Mutations in an antibody Fv directed at kinetoplastid membrane protein 11C

A helical phenylalanine, the first of an adjacent pair, lies between VH and VL where the starting Fv meets its target, kinetoplastid membrane protein 11C of Leishmania infantum. All structures and binding effects here are computed, not measured. Numbering runs sequentially along each chain and follows no antibody scheme.

Target sequence: MATTYEEFSAKLDRLDEEFNRKMQEQNAKFFADKPDESTLSPEMKEHYEKFERMIREHTEKFNKKMHEHSEHFKQKFAELLEQQKAAQYPSK

Starting Fv: VH: QITLKESGPTLVKPTQTLTLTCTVSGFDLEDHFMNWIRQPPGKALEWLGVIAGPFLKNYNAAFMSRLTITKDNSKNQVVLTMNNMDPVDTATYYCARIDPGLEVYGFDYWGQGTLVTVSS VL: DIQMTQSPSSLSASVGDRVTITCKASQDIFFYLAWYQQKPGKAPKLLIYDATNLHTGVPDRFSGSGYGTDFTFTISSLQPEDIATYFCQQGLGQPFTFGQGTKLEIK

With VL Phe31→Ile and Tyr32→Phe, the variant's predicted grip is looser than that of the starting design, the initial parent. In the parent's CDR-L1, Phe31 lies against target Lys65, Met66 and His69, while Tyr32 contacts target Phe19 and Phe62 and hydrogen-bonds to the latter's backbone. The variant cannot be placed reliably, and neither mutation can be blamed alone.

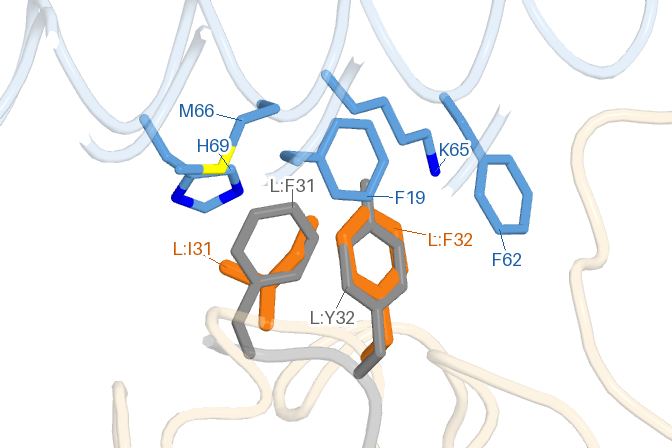
VL Phe31→Ile and Tyr32→Phe, with old side chains gray, new ones orange, and target Phe19, Phe62, Lys65, Met66 and His69 blue. Dashes in these pictures mark polar contacts in a single prediction; a bond that most other predictions lack is treated as absent in the text.

The VH Asn58→Tyr variant is predicted to perform worse than the parent. This CDR-H2 asparagine rests against target Lys29. A ring may be too bulky there, but no dependable model of the complex shows this.

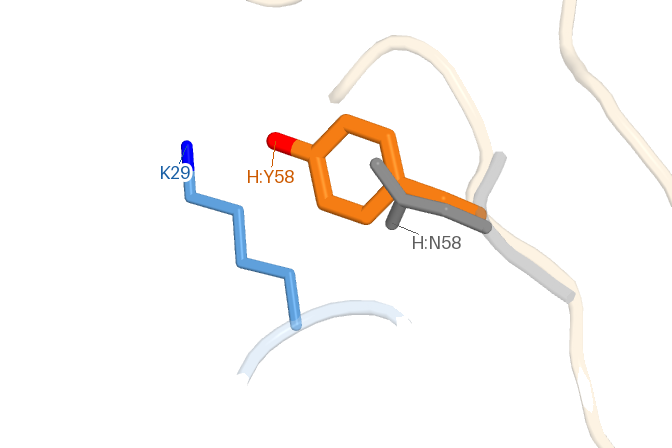
VH Asn58→Tyr beside target Lys29.

VH Tyr105→Asp is expected to give a tighter binder and is carried forward. The CDR-H3 tyrosine lies against target His58, Phe62 and Lys65. Aspartate keeps the Phe62 contact and forms salt bridges with target Lys61 and Lys65, suggesting that these lysines, one helical turn apart, prefer a carboxylate to a ring. VH Lys57 also gains a main-chain hydrogen bond with target Phe30.

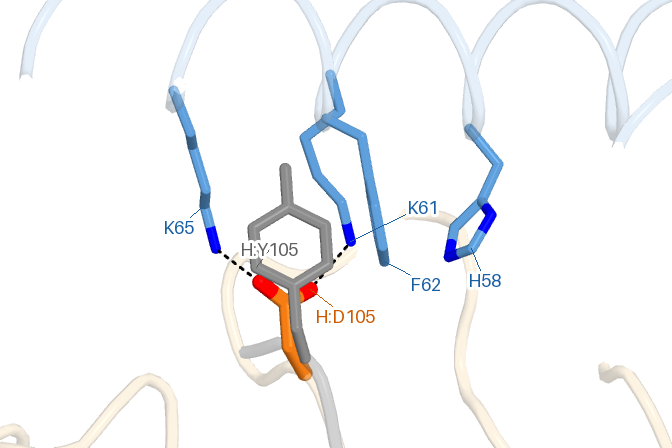
VH Tyr105→Asp with target His58, Lys61, Phe62 and Lys65.

Bearing VL Gln94→Leu, the Fv is modelled to bind less strongly. This CDR-L3 position keeps its backbone hydrogen bonds with target Gln26 and Lys29 and adds packing against Gln26. However, VH Phe33 and Ala52 lose contact with target Phe30, and Ala52 also with target Ile55, which may outweigh the gain.

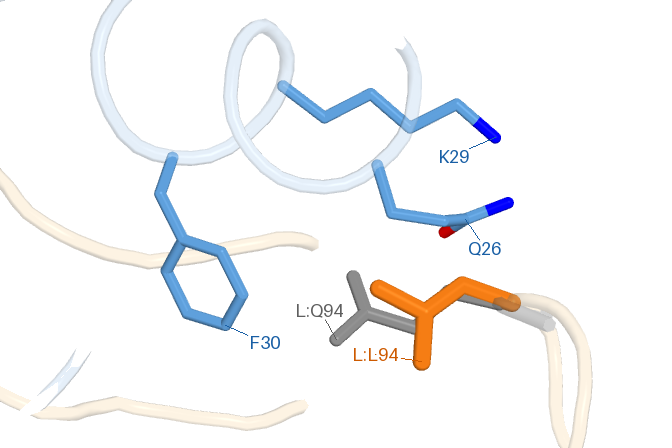
VL Gln94→Leu with target Gln26, Lys29 and Phe30.

For the variant combining VH Glu30→Asp and His32→Tyr, predicted affinity rises, and both CDR-H1 mutations enter the parent. The shorter acid still touches target Phe51 but gives up its packing and salt bridge with target Lys50. Tyrosine only grazes target Met54, whereas histidine has no consistent contact. These contacts do not explain the gain, and neither mutation is tested alone.

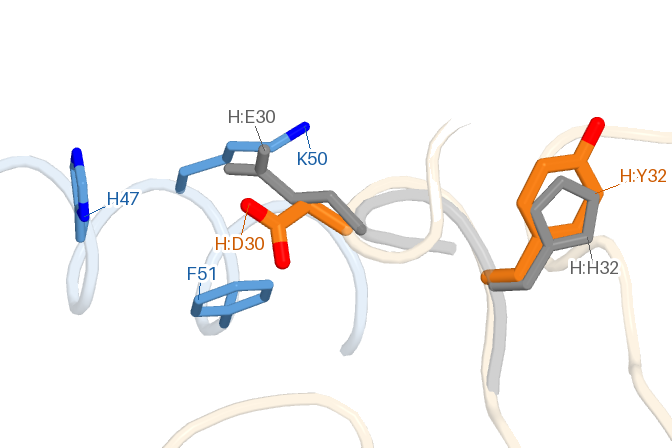
VH Glu30→Asp and His32→Tyr with target His47, Lys50 and Phe51.

Calculations indicate that VH Asp30→Tyr is roughly neutral toward complex formation, so the parent keeps aspartate. The ring retains target Phe51, reaches target Lys50 and His47, and hydrogen-bonds to the histidine. The wider footprint brings no evident benefit.

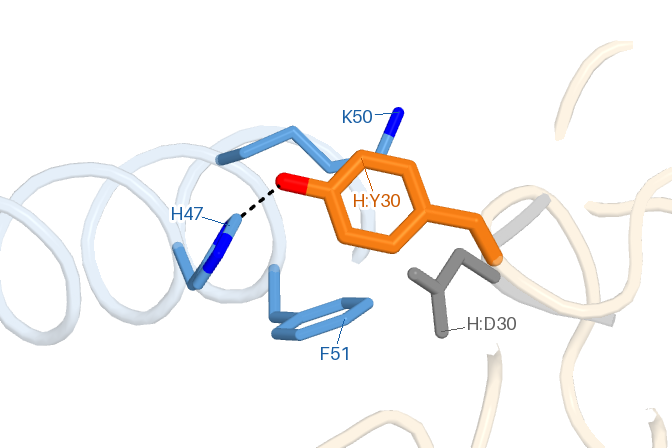
VH Asp30→Tyr with target His47, Lys50 and Phe51.

The VH Asp30→Lys variant's modelled grip is looser than the parent's. Lysine leaves target Phe51 and lies against target Lys50. Since aspartate and tyrosine fare alike here, the likely cost is repulsion between like charges or the lost Phe51 contact.

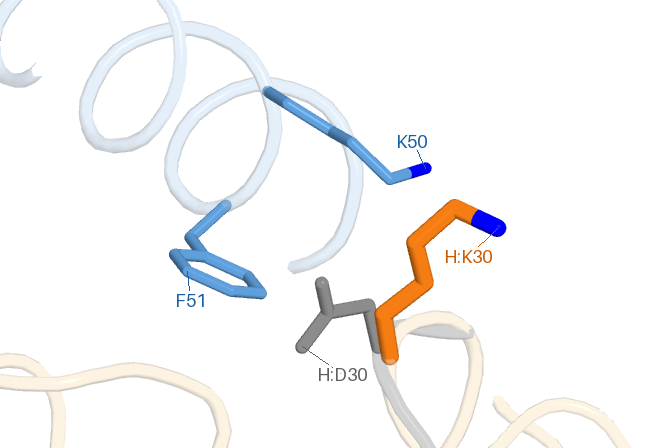
VH Asp30→Lys with target Lys50 and Phe51.

The variant pairing VH Pro100→Gln with VL Phe31→Tyr is predicted to perform far worse than the parent. The CDR-H3 proline sits against target Met54 and His58, and the phenylalanine against target Lys65, Met66 and His69. Glutamine could loosen the loop, or the added hydroxyl could fit poorly, but the variant has no trustworthy bound structure and the two effects cannot be separated.

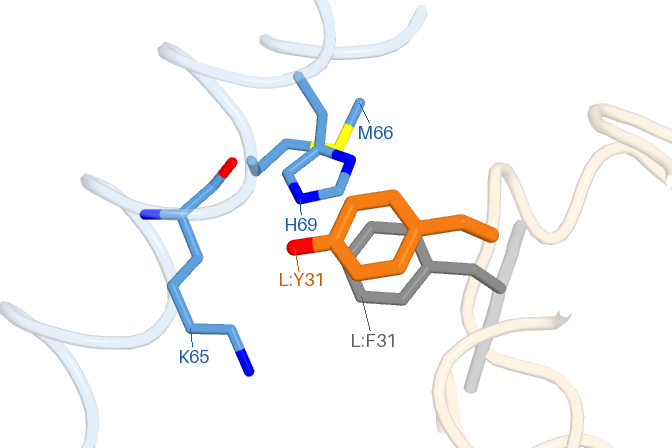
VL Phe31→Tyr with target Lys65, Met66 and His69.

Together, VH Leu56→Pro and VL Gly93→Leu are expected to give a much looser binder. In the parent, VH Leu56 nestles among target Phe31, Tyr48, Phe51, Glu52 and Ile55, while VL Gly93 just brushes target Gln26. Proline plausibly empties this largely hydrophobic pocket and strains CDR-H2, though replacing the glycine could also crowd CDR-L3. The variant's placement is too uncertain to decide.

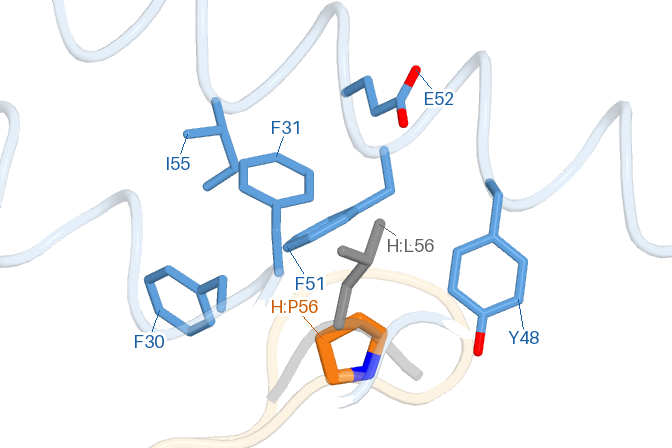
VH Leu56→Pro with target Phe30, Phe31, Tyr48, Phe51, Glu52 and Ile55.

Carrying VL Phe31→Asn, the Fv is predicted to bind less strongly. Packing across target Lys65, Met66 and His69 gives way to a hydrogen bond with His69, and VH Asp105 loses its salt bridge to target Lys61. A small amide appears to be a poor substitute for the ring's broad nonpolar face.

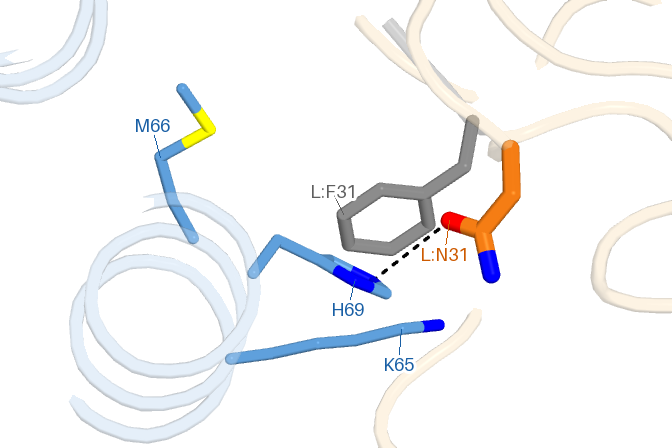
VL Phe31→Asn with target Lys65, Met66 and His69.

For the VH Asn58→Leu variant, computed affinity falls sharply. The side chain shifts from target Lys29 to target Phe30, which loses its contacts with VH Phe33 and Val50. Leucine may be displacing its own neighbours from that ring. Taken with the tyrosine result, this suggests that the position suits a small polar residue.

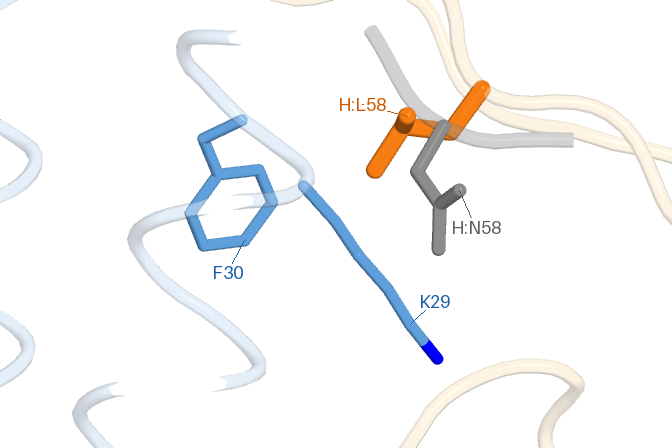
VH Asn58→Leu with target Lys29 and Phe30.

Calculations indicate that VL Tyr32→Asp favors complex formation, and this variant becomes the parent. Tyrosine's packing against target Phe19 and Phe62 and its hydrogen bond are reduced to a glancing contact with Phe62. Meanwhile, VL Phe31 gains both target rings and VL Phe30 reaches target Lys22. The benefit may be indirect, with the smaller residue letting its aromatic neighbours settle closer.

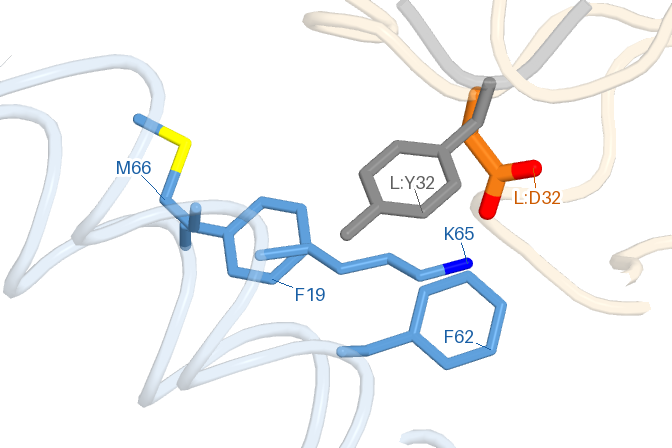
VL Tyr32→Asp with target Phe19, Phe62, Lys65 and Met66.

The VL Asp32→Phe variant's predicted hold on the target is looser than before. The new ring restores packing with target Phe19 and Phe62, but VL Phe31 loses target Phe19 and VL Phe30 loses target Lys22. This reversal supports the inference that a ring here competes with its neighbours.

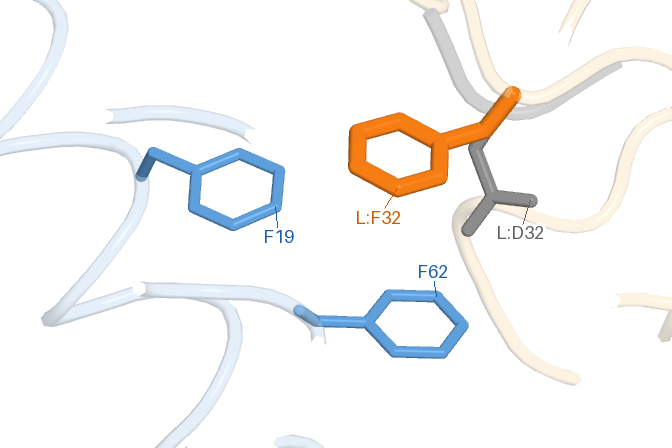
VL Asp32→Phe with target Phe19 and Phe62.

The VL Gln94→Phe variant is modelled to perform on par with the parent, which keeps glutamine. Phenylalanine lies against target Gln26, Lys29 and Phe30, retaining the backbone hydrogen bond with Lys29 but losing that with Gln26. The salt bridge from VH Lys57 to target Asp33 also goes, so added packing and lost polar contacts may cancel.

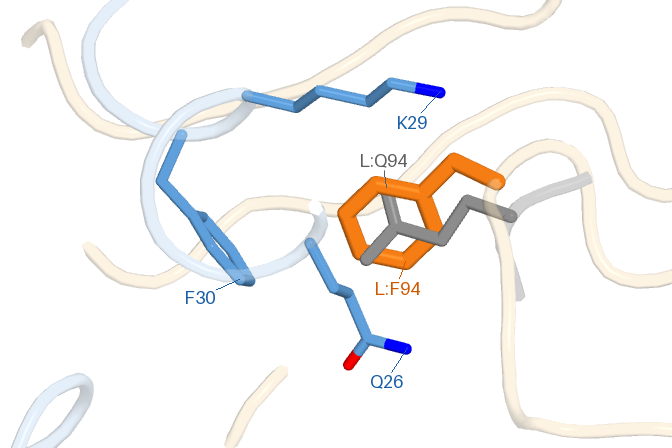
VL Gln94→Phe with target Gln26, Lys29 and Phe30.

The best design overall carries VH Glu30→Asp, His32→Tyr and Tyr105→Asp with VL Tyr32→Asp. Its predicted binding is far better than that of the starting Fv, although confidence in the modelled interface is moderate.

Final Fv: VH: QITLKESGPTLVKPTQTLTLTCTVSGFDLDDYFMNWIRQPPGKALEWLGVIAGPFLKNYNAAFMSRLTITKDNSKNQVVLTMNNMDPVDTATYYCARIDPGLEVDGFDYWGQGTLVTVSS VL: DIQMTQSPSSLSASVGDRVTITCKASQDIFFDLAWYQQKPGKAPKLLIYDATNLHTGVPDRFSGSGYGTDFTFTISSLQPEDIATYFCQQGLGQPFTFGQGTKLEIK

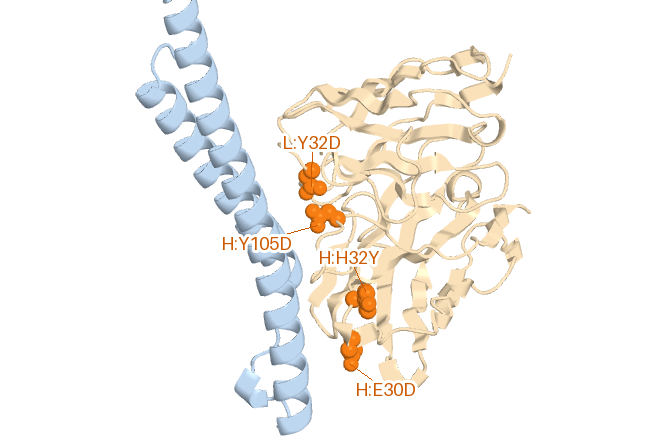
The final complex, with the target pale blue, the Fv pale orange and side chains that differ from the start as orange spheres.

The predictions favor a binder that covers two hydrophobic patches and offers acids to the nearby lysines. VH Phe33, Val50, Ala52 and Leu56 supply nonpolar side chains to the patch around target Phe30 and Ile55, with VH Pro100 alongside on target Met54 and His58. The rings of VL Phe30 and Phe31 cover the patch around target Phe19 and Met66. Aspartate at VH 105 pairs with target Lys61 and Lys65, and VH Glu103 and VL Asp50 also engage the latter.

The models further prefer small polar residues beside these patches, namely asparagine at VH 58 and aspartate at VL 32, and favor VH Asp30 and Tyr32 as a pair. They argue against lysine at VH 30, leucine at VL 94, asparagine at VL 31, larger hydrophobic residues at VH 58 and a ring at VL 32. Replacing VH Leu56 or Pro100 looks risky, though that evidence comes only from paired mutations. On this surface, an added contact is not predicted to help when it costs neighbouring residues their own.